Interviewer: How does a binder satisfy both a strand edge, which needs hydrogen bonds, and the greasy helical surface beside it? That is the problem posed by this tropinone reductase-like protein from Magnoliopsida.

The target, possibly one domain of the protein: MENRRKEERWSLKGNTALVTGGTKGIGRGIVEELAGFGVRVHTCARNEQDLNSLLDQWRKINLPVTGSVCDVSSRADREKLMEEVSSIFDGKLNILICQTNKL

The starting minibinder: QNYYYAYIEIVIPSDDEEEIEEIIELIELIIEIIKEEAEDADVVFNFNFNPNGKLIIVIEIYFPSEDPEELSLLYSLIIIIIIIIFLKIKSQ

Predicted structure:
Amino acid sequence: MENRRKEERWSLKGNTALVTGGTKGIGRGIVEELAGFGVRVHTCARNEQDLNSLLDQWRKINLPVTGSVCDVSSRADREKLMEEVSSIFDGKLNILICQTNKL
Amino acid sequence: QNYYYAYIEIVIPSDDEEEIEEIIELIELIIEIIKEEAEDADVVFNFNFNPNGKLIIVIEIYFPSEDPEELSLLYSLIIIIIIIIFLKIKSQ
């Protein structure tokens, strides 16, 4: 009955995060866990369709997640991403997680 | 060569010296757990202070493994670090 999403004393509401590569694998898990604790999370991915599908799913369950398409190997994309993040979070970013798998 | 890499940067909103020391000790403990559970992982921990005196924590993890269970454990420990830090600060 009282199973609210993370009780207020366990809430991390008021904190902000950027997690790159958040549409699959470890990155997705990090996005979902942080947002579940109330952290405002911005994420990015190369595939627009995958990103929009997940953003729609997260919105339906009231997770505070935003996202943009970004190829993090591109300096121009990274600069644009950081400008977007700064605008969204009013210049306040608490947590940055950049993660990747290389082959 | 397959590997996992993570760069984690956390700006700690506390300027309380005792809280900061406790946070650093907790991070060091968790990093030792990562090294014990994922012996092949390279973990680098650094901290600095920004011009406003706020602590900036930087953790880099390099792990040369494709094993999804080892990666899942590593992800869990990353999440635990973040949660413990911010809940500790919130607790007055």
């Amino acid at each position: 009955m009282e199973n609210r999403r993370k009780e207020e004393r366990w809430s991390l509401k008021g904190n902000t995060a950027l997690v790159t590569g958040g549409t699959k694998g470890i990155g997705r898990g990090i996005v979902e866990e942080l947002a579940g604790f109330g952290v405002r999370v911005h994420t990015c991915a190369r595939n627009e369709q995958d990103l929009n599908s997940l953003l729609d799913q997260w919105r339906k369950i009231n997770l505070p997640v935003t996202g943009s398409v970004c190829d993090v190997s591109s300096r121009a994309d990274r600069e644009k991403l950081m400008e977007e993040v700064s605008s969204i979070f009013d210049g306040k970013l608490n947590i940055l997680i950049c993660q990747t798998n290389k082959l | 060569q397959n590997y996992y890499y993570a760069y984690i940067e956390i700006v700690i909103p506390s300027d309380d010296e005792e809280e900061i020391e406790e946070i650093i000790e907790l991070i060091e403990l968790i990093i030792e757990i990562i090294k014990e559970e994922a012996e092949d992982a390279d973990v680098v921990f650094n901290f600095n202070f920004n011009p406003n005196g706020k602590l900036i924590i930087v953790i880099e993890i390099y792990f040369p493994s494709e094993d999804p269970e080892e990666l899942s454990l590593l992800y869990s420990l990353i999440i635990i670090i973040i949660i413990i830090i911010f809940l500790k600060i919130k607790s007055q």

Designer: The binder's first strand pairs with the target backbone from Asn94 to Lys102, while its second helix runs from target Ile26 to Trp10 and Leu12. Every structure and binding effect here, however believable, is computed rather than measured.

Interviewer: What do the binder mutations Glu9Ala and Ile79Tyr do?

Designer: The pair ranks far lower than the start. Strand residue 9 keeps its backbone bond to target Leu96 but loses the packing there. In the helix, Ile79 meets target Ile30, Glu33 and Leu34, whereas tyrosine keeps only Glu33, perhaps being too bulky. Either loss could matter.

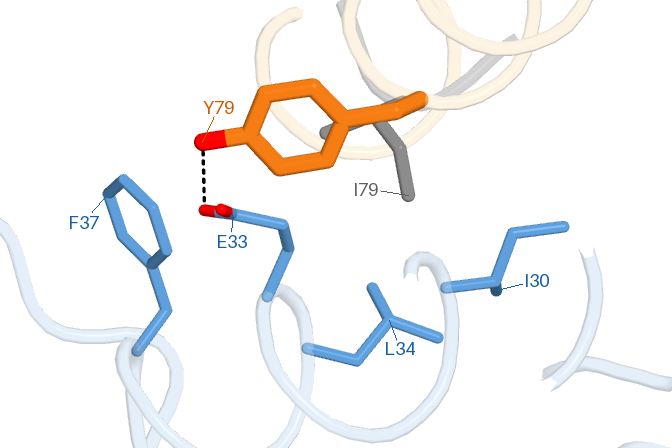
Ile79Tyr, with the old side chain gray, the new one orange, and target Ile30, Glu33, Leu34 and Phe37 blue. Only one of the repeated predictions is pictured each time, with dashes for its possible hydrogen bonds; the text counts only contacts that most of the models share.

Interviewer: And Glu9Ile, Tyr75Phe, Ile83Met and Phe86Tyr?

Designer: This trial ranks lower than the start. Positions 9 and 75 keep their partners, and Met83 adds target Leu12. Further along the helix, Tyr86 gives up target Leu12 and Asn94, a possible cost that cannot be separated from the other mutations.

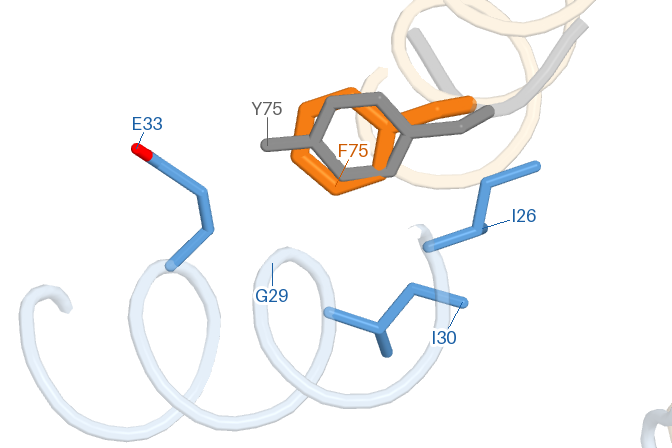
Tyr75Phe beside target Ile26, Gly29, Ile30 and Glu33.

Interviewer: What about Tyr4Phe, Tyr7Ala, Val11Leu and Leu71His?

Designer: They rank far lower. The strand's backbone bonds survive, but without its hydroxyl, residue 4 loses a hydrogen bond to target Gln99. His71 puts a more polar group against target Ile26, and alanine may make the strand less stable.

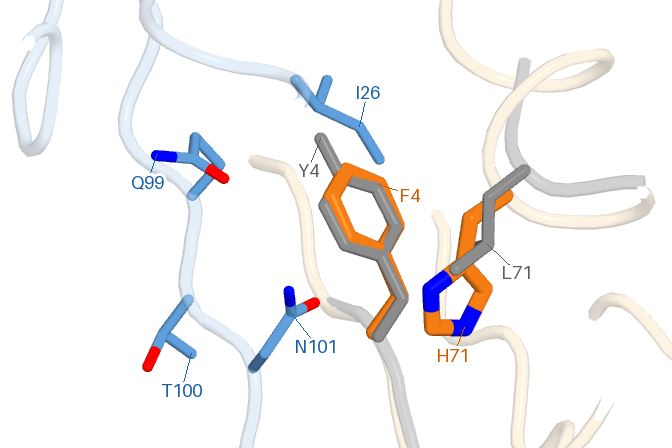
Tyr4Phe and Leu71His with target Ile26, Gln99, Thr100 and Asn101.

Interviewer: How do Gln1His, Tyr3Phe, Ile8Lys and Leu71Val fare?

Designer: The variant ranks far lower and cannot be placed reliably, so its contacts are unknown. In the start, strand residue Ile8 rests against target Ile97. Putting a charge into that hydrophobic contact is one plausible cause.

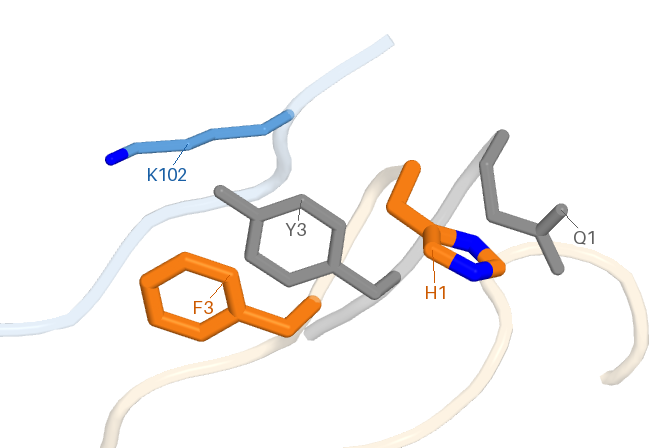
Tyr3Phe and Gln1His near target Lys102, overlaid on the earlier design's pose.

Interviewer: Take Ala6Asn, Tyr7Asn, Ile10Val and Phe86Arg.

Designer: These also rank far lower, with no trustworthy binding geometry. Asparagine generally suits strands poorly, so two together may disturb the pairing. Arginine also replaces a ring that contacts target Leu12 and Ile95, but the blame cannot be assigned.

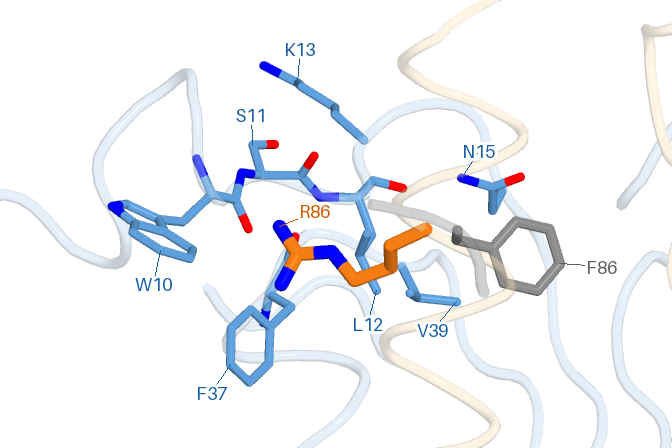
Phe86Arg, overlaid on the earlier design's pose, near target Trp10, Leu12, Asn15 and Phe37.

Interviewer: What follows from Tyr4Phe, Tyr5Phe, Ile8Leu and Leu71Val?

Designer: The design ranks far lower, conservative as they look. Phe4 loses both the hydrogen bond to target Gln99 and the packing against target Ile26, which the shorter Val71 now hardly reaches. Uncovering that hydrophobic side chain may be the cost.

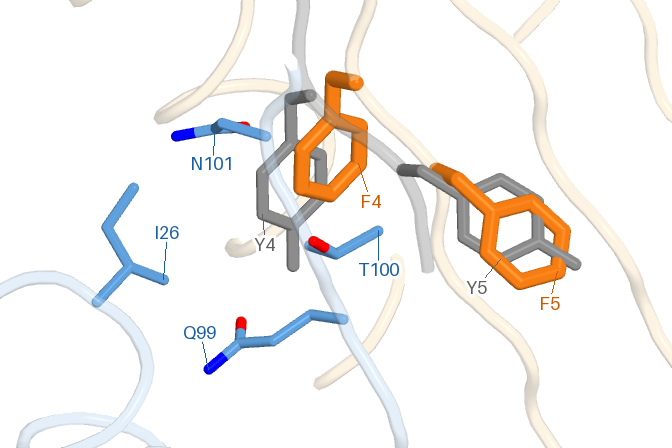
Tyr4Phe and Tyr5Phe with target Ile26, Gln99, Thr100 and Asn101.

Interviewer: And Asn2Asp with Ile82Val?

Designer: That ranks lower, so the start remains the current lead. Loop residue 2 largely lets go of target Leu103. In the helix, Val82 still meets target Leu34 and Ile95, though with one carbon fewer it may fill the space less well.

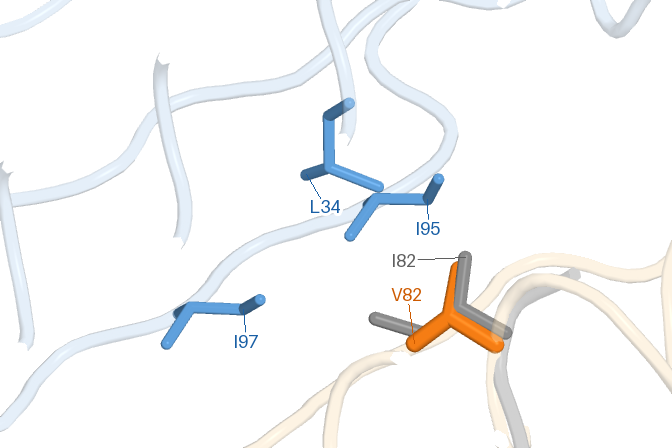
Ile82Val among target Leu34, Ile95 and Ile97.

Interviewer: What about Tyr75Leu and Ile83Leu?

Designer: This pair ranks higher and becomes the current lead. Leu75 keeps target Ile26, Gly29 and Ile30 while dropping Glu33, and Leu83 reaches target Leu12 as well as Phe37. Leucine favors helices and plausibly suits these nonpolar surfaces, although neither mutation can take the credit alone.

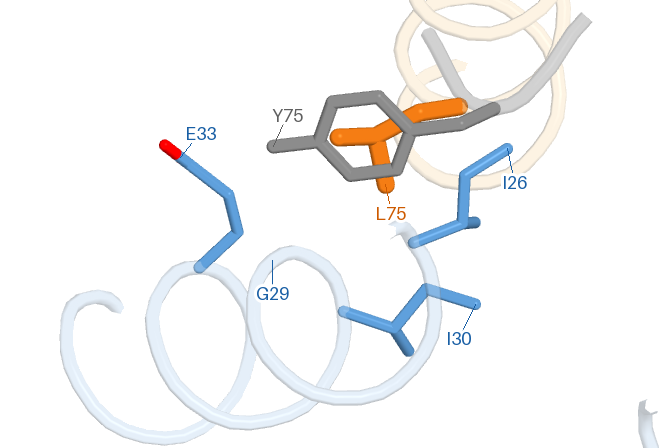
Tyr75Leu beside target Ile26, Gly29, Ile30 and Glu33.

Interviewer: On that background, how do Gln1Asp, Ala6Phe, Leu71Glu and Phe86Leu do?

Designer: They rank lower. Phe6 reaches target Ile26 and Gln99, and Leu86 adds target Leu12. However, binder Tyr4 and Glu9 lose packing against target Gln99 and Leu96, respectively, and Glu71 brings a carboxylate near target Ile26. Those costs may outweigh the gains.

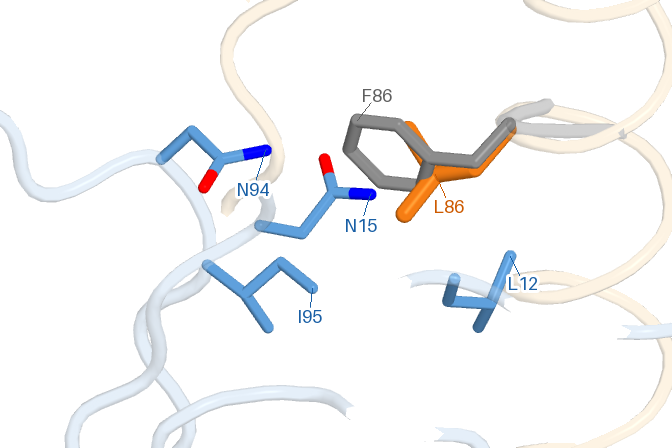
Phe86Leu with target Leu12, Asn15, Asn94 and Ile95.

Interviewer: And Ile8Val, Lys35Glu, Leu71Lys and Leu77Phe?

Designer: The ranking is about the same, so the current lead stays. Val8 retains target Ile97, and Lys71 retains target Ile26, presumably through its hydrocarbon stem. Binder positions 35 and 77 have no lasting contact with the target before or after.

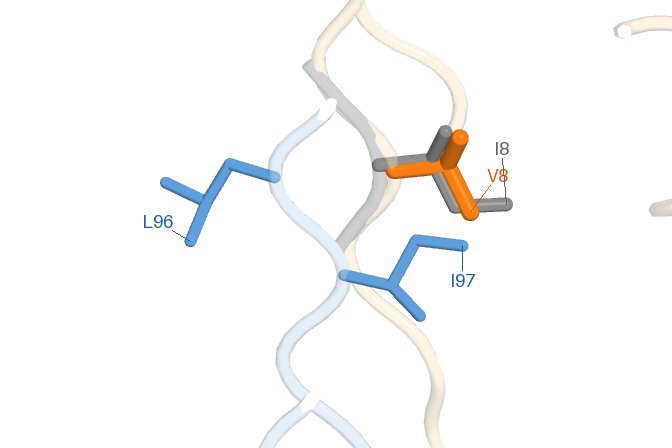
Ile8Val beside target Leu96 and Ile97.

Interviewer: What happens with Tyr4Thr, Glu9Gln, Glu66Leu and Phe86Leu?

Designer: The result ranks far lower, and the binder sits differently. Strand positions 4 and 9 both disengage, losing their hydrogen bonds to target Gln99 and the Leu96 backbone. That suggests disrupted strand pairing, without showing which mutation causes it.

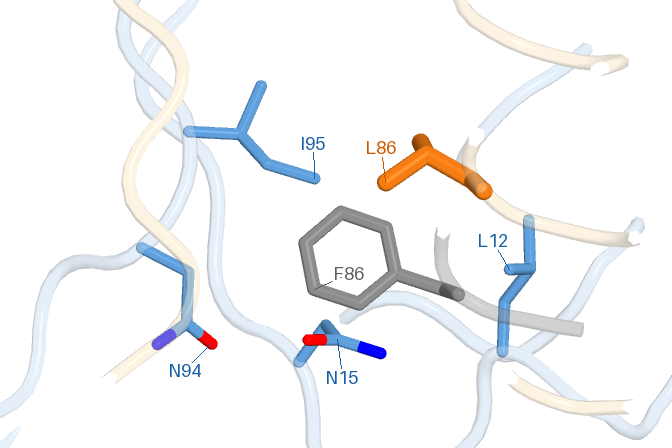
Phe86Leu near target Leu12, Asn15, Asn94 and Ile95.

Interviewer: And with Tyr4Thr, Ala6Phe, Ala38Ile and Leu71Lys?

Designer: This set ranks higher, and all four are carried forward. Thr4 leaves target Ile26 and Gln99 and hydrogen-bonds to Asn101, while Phe6 takes over both vacated partners. Lys71 stays against target Ile26, where binder Phe63 arrives and Leu75 withdraws. Binder Ile78 gains target Ile30, and loop residue 38 stays off the interface.

Thr4 and Phe6 each appear in a lower-ranking trial without the other, so the small residue may make room for the ring. That is an inference, since the pair is not isolated.

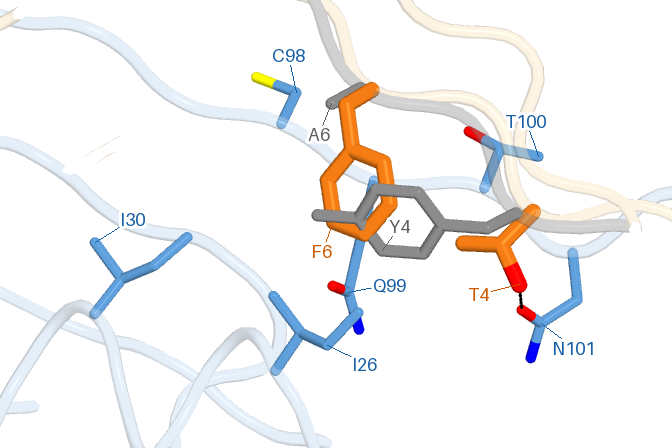
Tyr4Thr and Ala6Phe with target Ile26, Ile30, Gln99 and Asn101.

Interviewer: Where do Tyr3Glu, Phe6Leu, Ile8Thr and Lys71Pro land?

Designer: Lower than the current lead, even though Leu6 adds target Ile30 and Ile97. Glu3 keeps only the backbone bond to target Lys102, and Thr8 sets a polar side chain against target Ile97. Pro71 only grazes target Ile26 and may distort the helix, whose Ile78 and Ile79 both lose target Ile30.

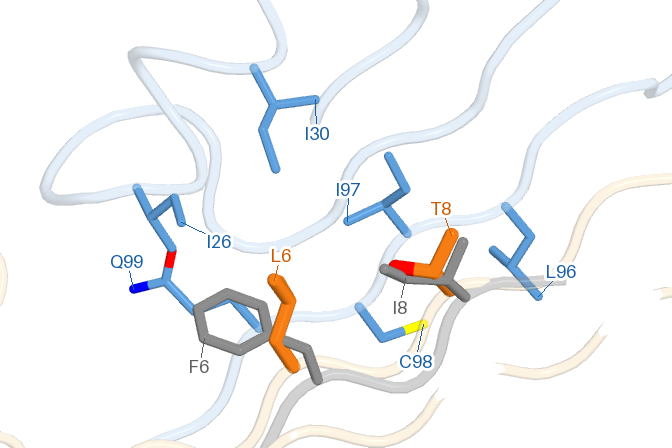
Phe6Leu and Ile8Thr with target Ile26, Ile30, Ile97 and Gln99.

Interviewer: What about Ile8Tyr and Phe86Thr?

Designer: Together they rank far lower, leaving no dependable model of the complex. Tyrosine may be too large for the spot against target Ile97, and threonine may be too short to replace the ring against target Asn15, Asn94 and Ile95.

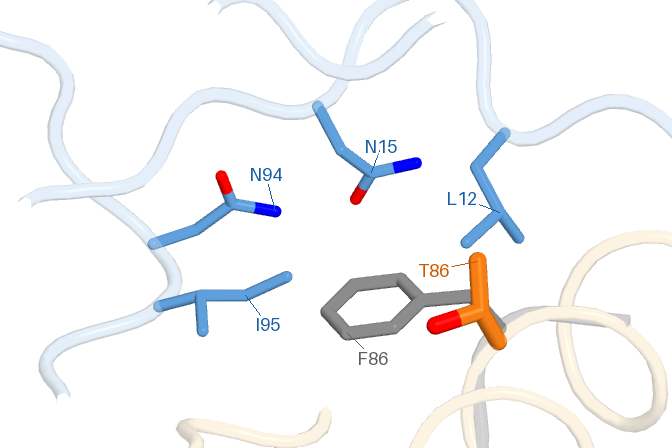
Phe86Thr with target Leu12, Asn15, Asn94 and Ile95.

Interviewer: And Ile8Val with Ser91Asn?

Designer: This trial ranks level with the current lead and is not kept. Valine again preserves the contact with target Ile97, while helix residue 91 has no regular partner. A slightly smaller branched hydrophobe seems acceptable at position 8.

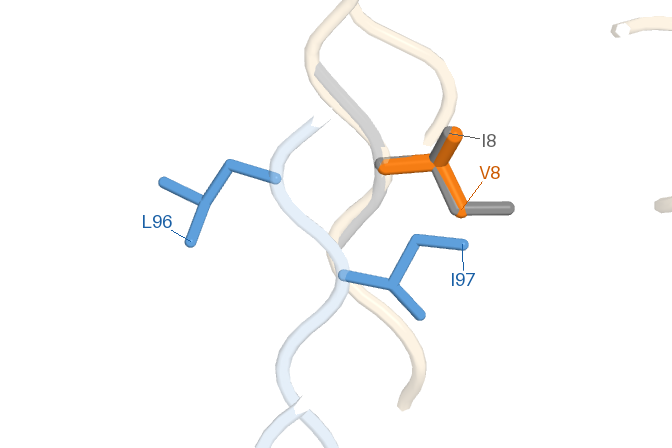
Ile8Val next to target Leu96 and Ile97.

Interviewer: How do Tyr7Met and Leu75Tyr compare?

Designer: They rank far lower, despite new contacts. Met7 adds packing against target Leu96 and Cys98. Tyr75 reaches target Ile26 and hydrogen-bonds to Glu33 and the Gly29 backbone, while binder Phe63 loses target Ile26. The tyrosine may crowd that patch, but the contacts do not readily explain so large a drop.

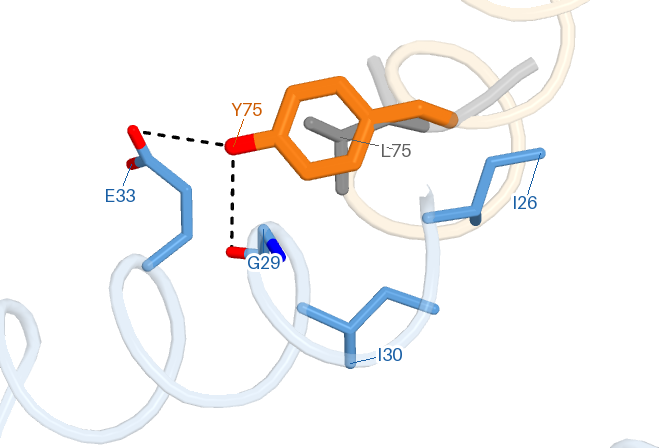
Leu75Tyr beside target Ile26, Gly29, Ile30 and Glu33.

Interviewer: What of Ile30Lys, in the binder's first helix, with Phe86Leu?

Designer: The rank is essentially unchanged, and neither is kept. Binder residue 30 lies off the interface. Leu86 holds target Ile95 and trades Asn15 and Asn94 for Leu12, which may offset some packing lost by binder Ile79 and Ile82.

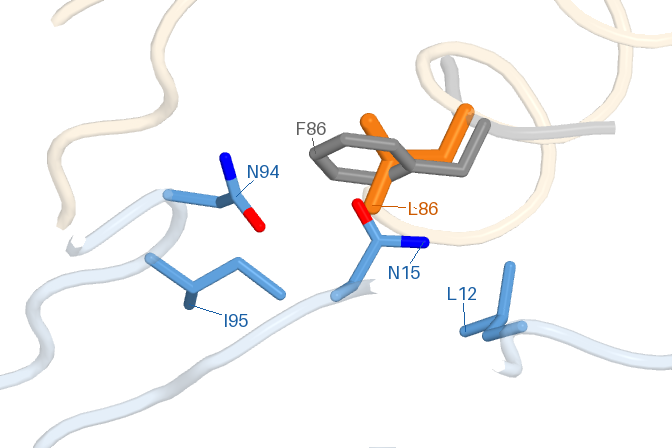
Phe86Leu among target Leu12, Asn15, Asn94 and Ile95.

Interviewer: And Tyr5Trp, Phe6Tyr, Leu74Phe and Phe86Arg?

Designer: They roughly tie with the current lead, which stays. Arg86 keeps the ring's partners and hydrogen-bonds to target Asn15, so arginine can be tolerated here. Trp5 and Phe74 gain packing against target Thr100 and Ile26, respectively. Meanwhile Tyr6 loses target Gln99, and binder Asn2 and Tyr3 release target Leu103 and Lys102. Gains and losses may cancel.

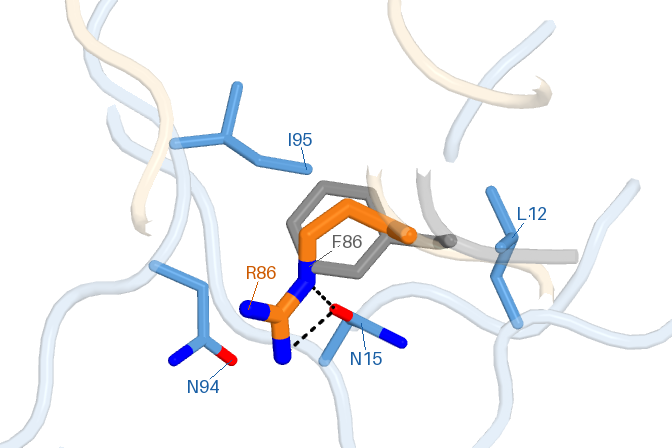
Phe86Arg with target Leu12, Asn15, Asn94 and Ile95.

Interviewer: Which design comes out best overall?

Designer: The one carrying Tyr4Thr, Ala6Phe, Ala38Ile, Leu71Lys, Tyr75Leu and Ile83Leu. It ranks far higher than the start, and its interface is predicted with confidence.

Its sequence: QNYTYFYIEIVIPSDDEEEIEEIIELIELIIEIIKEEIEDADVVFNFNFNPNGKLIIVIEIYFPSEDPEEKSLLLSLIIIIILIIFLKIKSQ

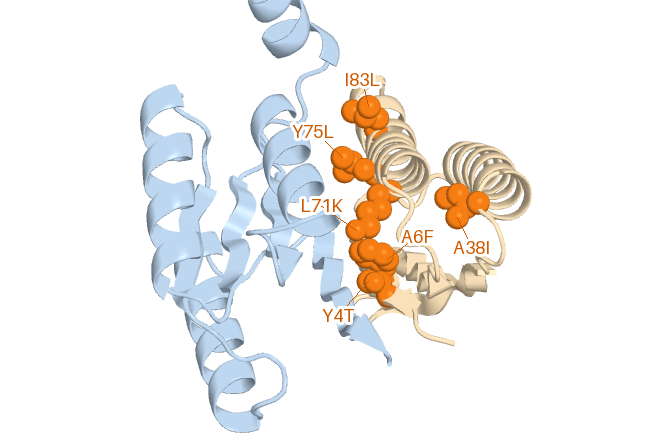
The final complex, with the target pale blue, the binder pale orange and side chains that differ from the start as orange spheres.

Interviewer: So what does this target want from a binder?

Designer: The predictions favor a strand paired through the backbones of binder residues 3, 5, 7, 9 and 11. Between them, they favor isoleucine or valine at 8 against target Ile97, and the combination of Thr4, bonding to target Asn101, with Phe6, covering target Ile26 and Gln99.

On the helix, they favor aliphatic side chains at 75, 78, 79, 82, 83 and 87, covering target Ile30, Leu34, Ile95, Phe37, Leu12 and Trp10. Position 71 accepts leucine or lysine, both long enough to reach target Ile26. Position 86, in partly polar surroundings, accepts phenylalanine, leucine or arginine in some combinations.

The warnings are less certain because the mutations come in groups. The predictions lean against polar or aromatic residues at 8, valine or proline at 71, Phe4, Tyr79 and a return to Tyr75. Extra contacts alone do not ensure a higher rank, and the favored design keeps both the strand paired and the hydrophobic surface covered.